# Mutating a minibinder against a bacterial phosphoesterase

The target is a phosphoesterase from a Chloroflexota bacterium.

Target sequence: MNQEVRIGVISDTHARTLGDLPNGILIALSDVDLIVHAGDFTEKAVLDGLRTLGEVKAVWGNMDSGELRRILPRHDLFTFGERRIGLIHGWGVPWGLAERVQKTFPGADIIIFGHSHEPTNRFIENTLLFNPGRARDSFGMITIGDTVQADIIRV

Starting binder sequence: SLQATFNFLLGLLISIKHRLPDPEFLKKFAKEVYGIDVPDPASRERVRKEVIRKMAKELQAFLNRKQAIEAAAAQ

A model of the two together, with the target as the first chain:
């Protein structure tokens, strides 16, 4: 069996710098194979800081500046740990958000989103729908091995 | 302050992490600090991840002590 990979997941940081994030998040993100940010940083310095911790996949959110929107995609679909991962901030009202984002990435194994500030960790059919919540309250850890395991970790 | 110490220790962790891809640094650091051998090139990635994990656990232990001290001082 190949080694497991770990993805640290944050969203809706709404911060000026990396140092504004909870200490526990900073430790966790230093010890993962990939950092994922689902949007609403809102300062570029947060993205720059995350990149000193490790490899980052990120999208912009509705509160992000034009600068961030020029350098980040609106959504992304990538492979990590032999799983297909959709990444999008999300839109609209919080009700039914997971179902709306699911339709954006048919065939994904994991879809990571934010926007609602409401942690979500559930399967719809064979797809994991994962929202880590807002960074001041929680973050996510997704471990990919033979199976996909995902946790919401309160800060 | 405890926060300044945390920031220093996190910075140290990041600095070491950036050096671990160097095979000679990895072999020496892993052995001298944690007693972990790097027996062949195929084991380097496993050992690198293990070393990072151990450093993160030590920093988490510091954070736990910091929070306990701060909670006691606030009472």
């Amino acid at each position: 069996m190949n080694q497991e990979v770990r993805i640290g997941v944050i969203s809706d940081t709404h911060a000026r710098t990396l140092g504004d994030l909870p200490n526990g998040i900073l430790i966790a993100l230093s010890d993962v194979d990939l950092i994922v940010h689902a949007g609403d940083f809102t300062e570029k310095a947060v993205l720059d800081g995350l990149r000193t911790l490790g490899e980052v996949k990120a999208v912009w959110g509705n509160m992000d500046s034009g600068e961030l929107r020029r350098i980040l995609p609106r959504h992304d679909l990538f492979t990590f740990g032999e799983r297909r991962i959709g990444l999008i901030h999300g839109w609209g009202v919080p009700w039914g958000l997971a179902e709306r984002v699911q339709k954006t990435f048919p065939g994904a194994d994991i879809i990571i989103f934010g926007h609602s500030h409401e942690p979500t960790n559930r399967f719809i059919e064979n797809t994991l729908l994962f929202n880590p919540g807002r960074a001041r309250d929680s973050f996510g850890m997704i471990t990919i091995g033979d199976t996909v395991q995902a946790d919401i970790i309160r800060v | 302050s405890l926060q300044a110490t945390f920031n220093f220790l996190l910075g140290l962790l990041i600095s070491i992490k950036h050096r671990l891809p160097d095979p000679e640094f990895l072999k020496k650091f892993a052995k001298e600090v944690y007693g972990i051998d790097v027996p062949d090139p195929a084991s380097r990635e496993r050992v690198r991840k293990e070393v990072i994990r151990k450093m993160a656990k030590e920093l988490q232990a510091f954070l736990n002590r910091k929070q306990a001290i701060e909670a006691a001082a606030a009472q």

All structures here are computed, so every effect on binding is a prediction rather than a measurement.

## 1. I52F and R53F

The first mutant combines I52F and R53F in binder helix 3 and is predicted to bind far worse than the starting sequence. Originally, both residues rest against target D31. Binder R53 also forms a salt bridge with that aspartate and lies against target R6, despite their like charges.

With two phenylalanines, the binder cannot be placed reliably on the target. The lost charge pair and the added bulk are both plausible causes. The starting design remains the parent sequence, on which the next mutant is built.

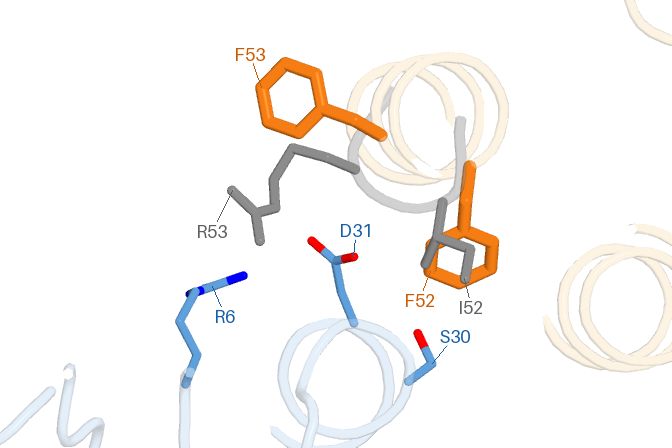
I52F and R53F beside target R6, S30 and D31, with old side chains in gray, new ones in orange and target residues in blue. Dashes in these pictures mark polar contacts in a single prediction; a bond that most other predictions lack is treated as absent in the text.

## 2. L10P

L10P, in binder helix 1, brings a large predicted loss and is discarded. The leucine makes a hydrophobic contact with target L26, whereas the mutant has no dependable binding geometry. Proline lacks the backbone NH needed for helical hydrogen bonding, so it probably distorts the helix as well as removing the contact.

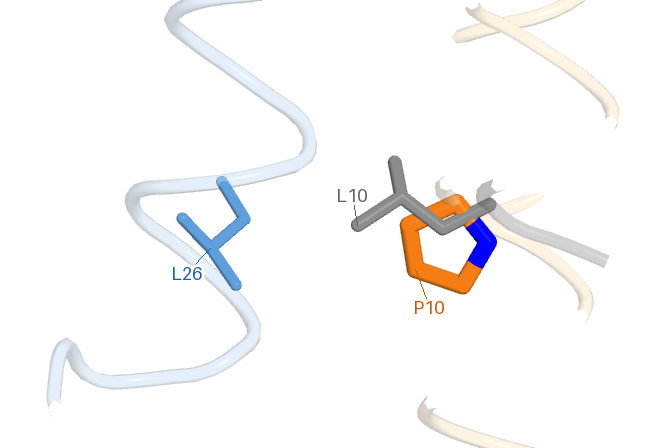
L10P laid onto the parent's pose, with target L26.

## 3. L63N

With L63N in helix 3, predicted affinity rises. The binder's leucine lies against target N23 and I27. Asparagine keeps both contacts and adds a hydrogen bond to N23, while binder I14 gains a contact with target T52.

An amide of about leucine's size can fill a similar space while pairing with a polar neighbor, which may explain the gain. This mutant becomes the parent sequence.

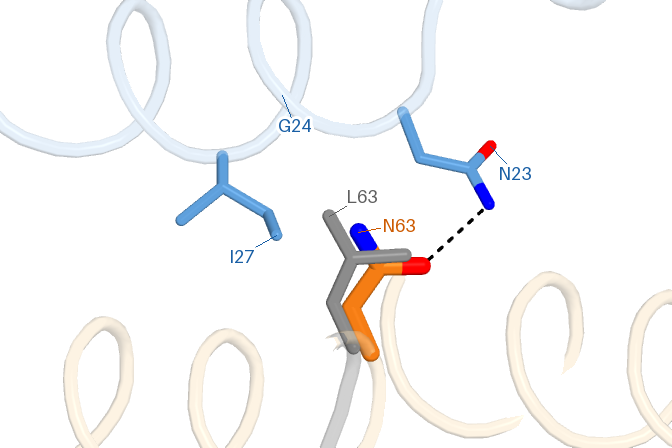
L63N with target N23, G24 and I27.

## 4. A56S

A56S, also in helix 3, leaves predicted binding about the same. Alanine and serine both sit against target D31, and the hydroxyl adds no new interaction in this model. The site appears to accept either small side chain, and the parent sequence keeps A56.

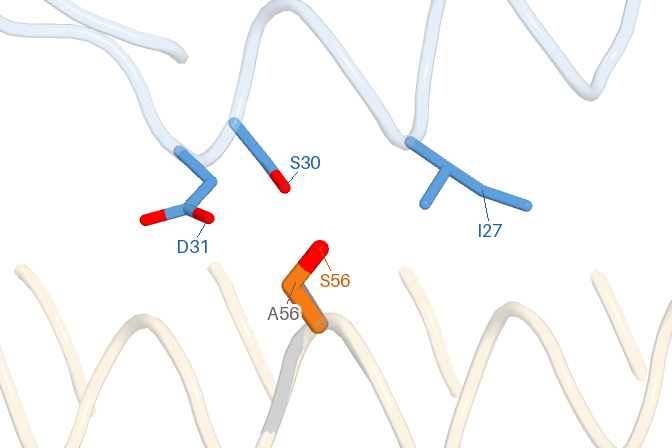
A56S with target I27, S30 and D31.

## 5. L13E and L59Y

Together, L13E in helix 1 and L59Y in helix 3 are expected to hurt binding greatly. In the parent sequence, L13 only grazes target S30, and L59 meets the hydrophobic side chain of target I27. The mutant yields no convincing complex.

Glutamate puts a charge in place of a nonpolar group, and tyrosine may be too bulky for the space beside target I27. Either could be responsible, and neither is kept.

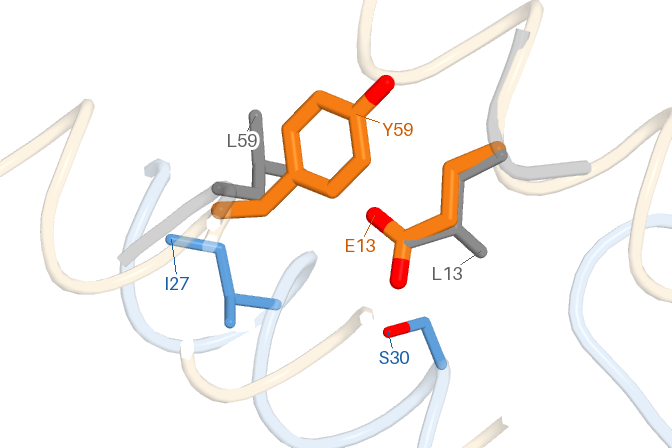
L59Y and L13E superimposed on the parent's pose, with target I27 and S30.

## 6. L13K

The single mutation L13K is far inferior by the score. Where leucine hardly reaches target S30, lysine forms hydrogen bonds to both its side chain and its backbone. Binder K49 also gains a hydrogen bond to the backbone of target E4. However, binder I14 and H18 lose their packing against target T52, and binder R53 loses its packing against target D31.

New hydrogen bonds evidently need not compensate for a looser fit elsewhere, perhaps because polar groups must give up water to form them. L13 stays.

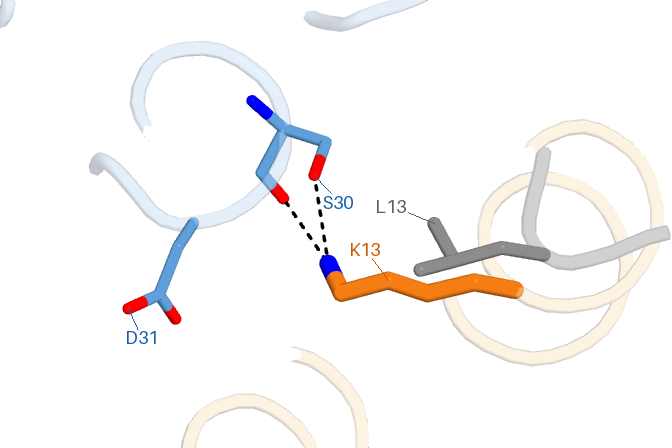
L13K with target S30 and D31.

## 7. K17L

Predicted affinity falls sharply with K17L in helix 1. The binder's lysine donates hydrogen bonds to the backbone of target S30 and L53, and without it no bound arrangement is modeled with confidence. Leucine is shorter and has no side-chain donor, so the likely cause is the loss of a polar anchor joining two target helices. The parent sequence retains K17.

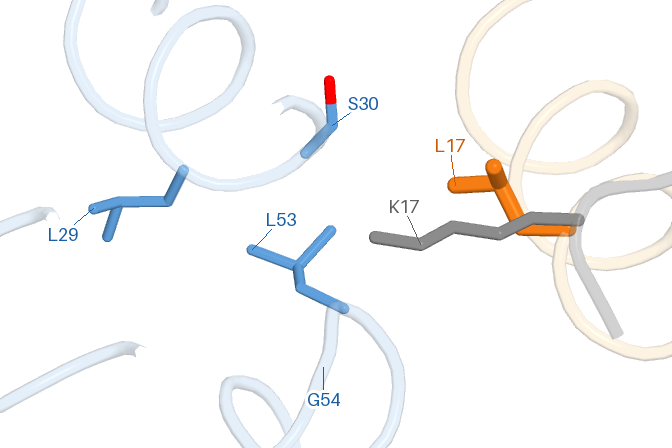
K17L laid onto the parent's pose, with target L29, S30, L53 and G54.

## 8. L10F

The L10F mutant is predicted to bind better. Leucine at this helix 1 position touches target L26, while phenylalanine reaches both L26 and L53. Binder I14 loses its contact with target T52, apparently an affordable cost.

The larger ring probably covers the two target leucines more fully and, unlike proline, is compatible with a helix. L10F joins L63N in the parent sequence.

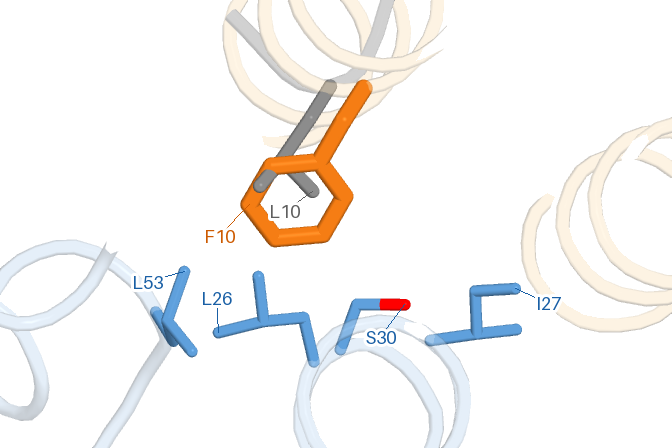
L10F with target L26, I27, S30 and L53.

## 9. L13W and R53I

Pairing L13W with R53I gives a large predicted loss. Tryptophan settles against target S30, which leucine only brushes. Isoleucine, however, makes no lasting contact, giving up the arginine's salt bridge to target D31 and its packing against target R6 and D31. The salt bridge from binder K49 to target D33 also disappears, as does the contact of binder I52 with target D31.

Helix 3 seems to lose its hold on the target's acidic loop, although the tryptophan may share the blame. Both mutations are dropped.

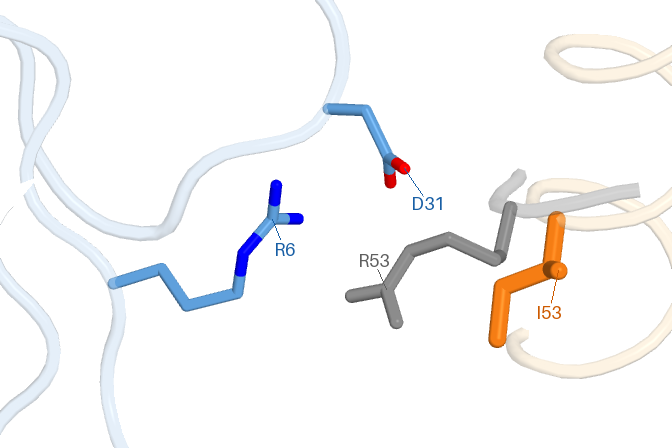
R53I with target R6 and D31.

## 10. R19Q

R19Q, in helix 1, is expected to hurt binding and is not adopted. Neither arginine nor glutamine touches the target consistently, so the contacts do not explain the result. The positive charge might matter to the binder's own structure or act over a longer range.

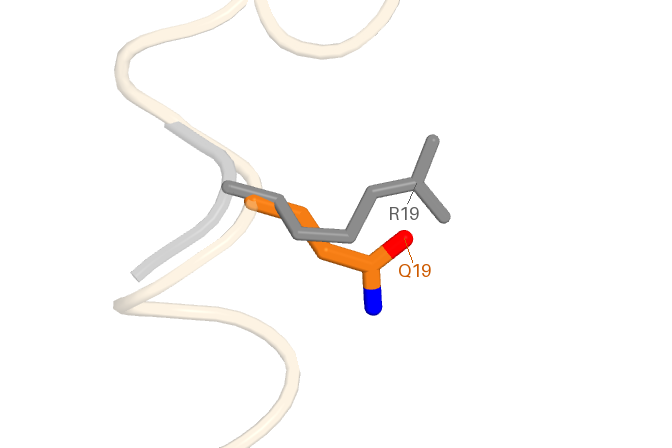
R19Q, with no target residue near enough to be drawn.

## 11. F10L and L59F

The mutant carrying F10L and L59F is predicted to bind far worse. In the parent sequence, F10 spans target L26 and L53, and L59 lies against target I27. The mutant has no reliable placement.

F10L simply restores the earlier leucine, so this sequence differs from mutant 3 only by L59F. Since mutant 3 has a defined interface, the comparison suggests that an aromatic ring fits poorly at binder position 59, consistent with the tyrosine in mutant 5. The parent sequence is unchanged.

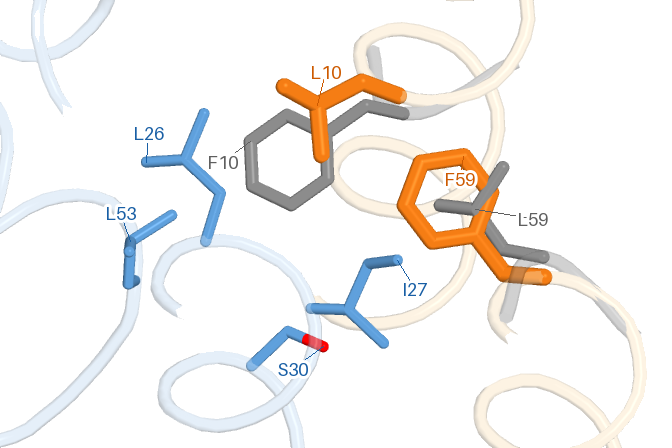
F10L and L59F superimposed on the parent's pose, with target L26, I27, S30 and L53.

## 12. I14T and I52M

With I14T in helix 1 and I52M in helix 3, predicted affinity falls steeply. Binder I14 packs against target L53, but the smaller, more polar threonine scarcely reaches it. At binder position 52, methionine contacts target S30 in place of D31.

Thinner hydrophobic cover and a shifted contact could both contribute, and this mutant cannot separate them. The parent sequence keeps both isoleucines.

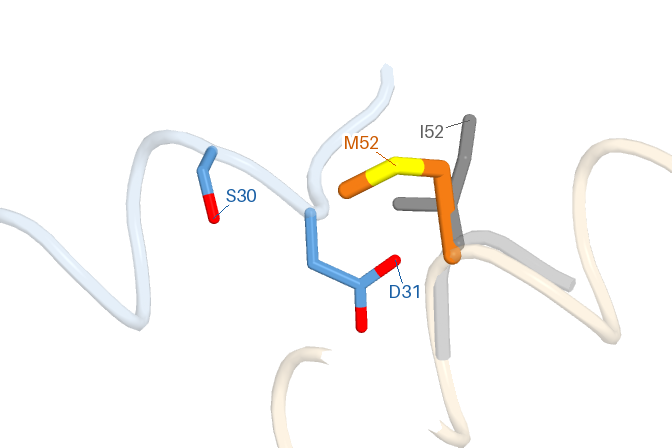
I52M with target S30 and D31.

## 13. A56S

A56S, now made in the parent sequence containing F10, has essentially no predicted effect. Serine preserves alanine's contact with target D31 and this time also forms a hydrogen bond to it. That bond may do little more than replace those the two groups would make with water. A56 is again retained.

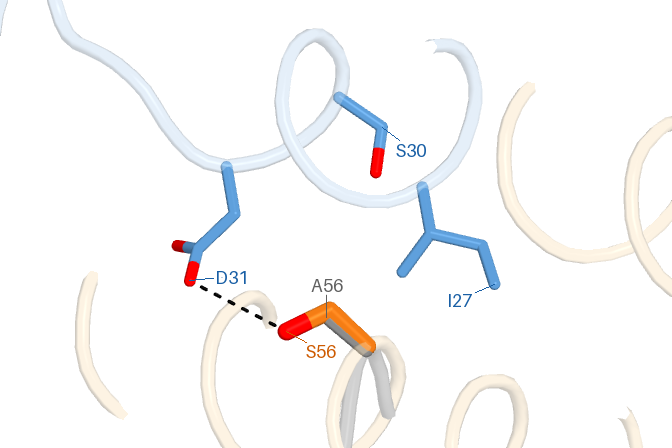
A56S beside target I27, S30 and D31.

## 14. A56V and N63E

A56V and N63E, both in helix 3, produce a mutant that is inferior by the score. Valine touches target S30 in addition to D31. Glutamate preserves asparagine's hydrogen bond to target N23 and its packing against N23 and I27. Elsewhere, binder R53 no longer rests on target R6.

These modest changes offer no clear explanation. Valine's low helix propensity or the cost of partly burying a charge could be involved. Neither mutation is carried forward.

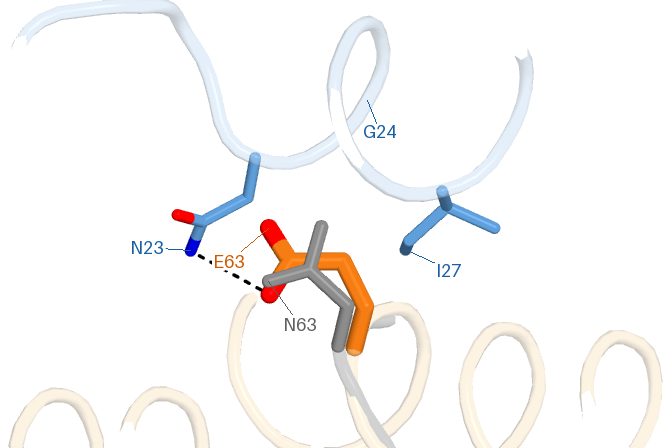
N63E with target N23, G24 and I27.

## 15. P41V and R44E

The combination of P41V and R44E in helix 3 brings a predicted gain. Neither position makes a persistent contact with the target before or after mutation, so the effect is presumably indirect.

Replacing proline changes the local backbone preferences, and glutamate is generally favorable near the amino end of a helix. The pair might therefore steady the binder, though neither mutation can be credited alone. Both enter the parent sequence.

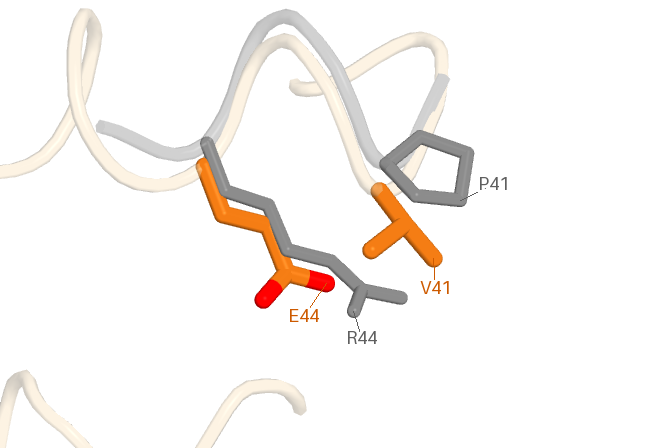
P41V and R44E, with no target residue close enough to show.

## 16. F6L

F6L, in helix 1, is expected to hurt binding severely. Phenylalanine covers target N23 and I27, whereas leucine reaches only N23. Binder F10 picks up a contact with target I27, and binder Q60 gains a hydrogen bond to the backbone of target G24. Meanwhile, packing is lost between binder H18 and target T52, and between binder N63 and target N23.

The interface appears to rearrange around the missing ring without recovering its fit. F6 is kept.

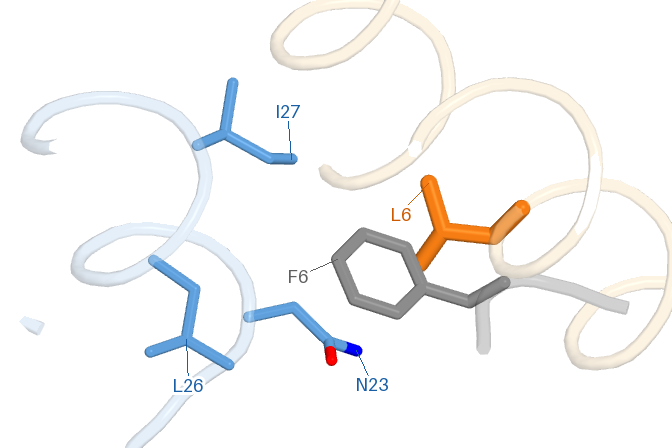
F6L with target N23, L26 and I27.

## The resulting design

The best design overall is mutant 15, which carries L10F, P41V, R44E and L63N. It is predicted to bind far better than the starting sequence, and its interface is modeled with confidence.

Final binder sequence: SLQATFNFLFGLLISIKHRLPDPEFLKKFAKEVYGIDVPDVASEERVRKEVIRKMAKELQAFNNRKQAIEAAAAQ

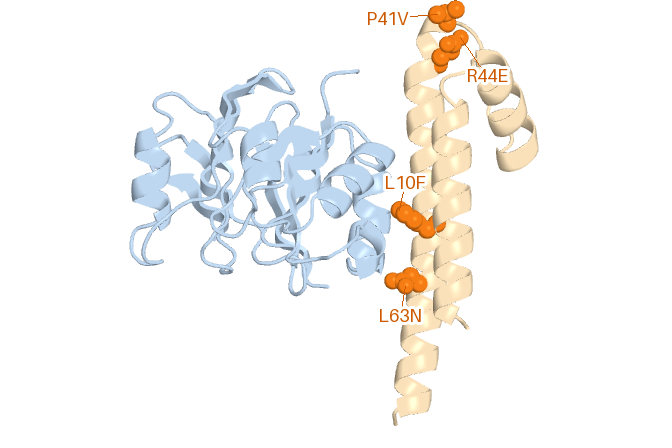
The whole final complex, with the target in pale blue, the binder in pale orange and side chains that differ from the start as orange spheres.

## What this target wants from a binder

The predictions favor well-fitted hydrophobic cover for target L26, I27 and L53. Phenylalanine is preferred to leucine at binder positions 6 and 10, while the aliphatic I14 and L59 complete the patch, with Q60 also lying against target I27.

Around this patch, the favored design places polar side chains. Binder Q3 and N63 form hydrogen bonds to target N23, binder K17 to the backbone of target S30 and L53, and binder H18 to the backbone of target T52. At the acidic loop, binder K49 and R53 pair with target D33 and D31, respectively. Binder I52 and a small residue at position 56, alanine or serine, pack beside them. The roles of binder Q3, H18, K49 and Q60 rest on modeled contacts alone, since none is mutated. Away from the interface, the predictions favor keeping R19 and introducing V41 and E44 together.

The single changes to avoid in the binder are proline at position 10, lysine at 13, leucine at 6 or 17, and glutamine at 19. An aromatic ring at 59 also looks unfavorable. Replacing I14, I52 or R53, or putting glutamate or tryptophan at 13, is suspect too, though that evidence comes only from double mutants. An added hydrogen bond is not enough by itself: here it accompanies a predicted gain only where the surrounding packing is preserved.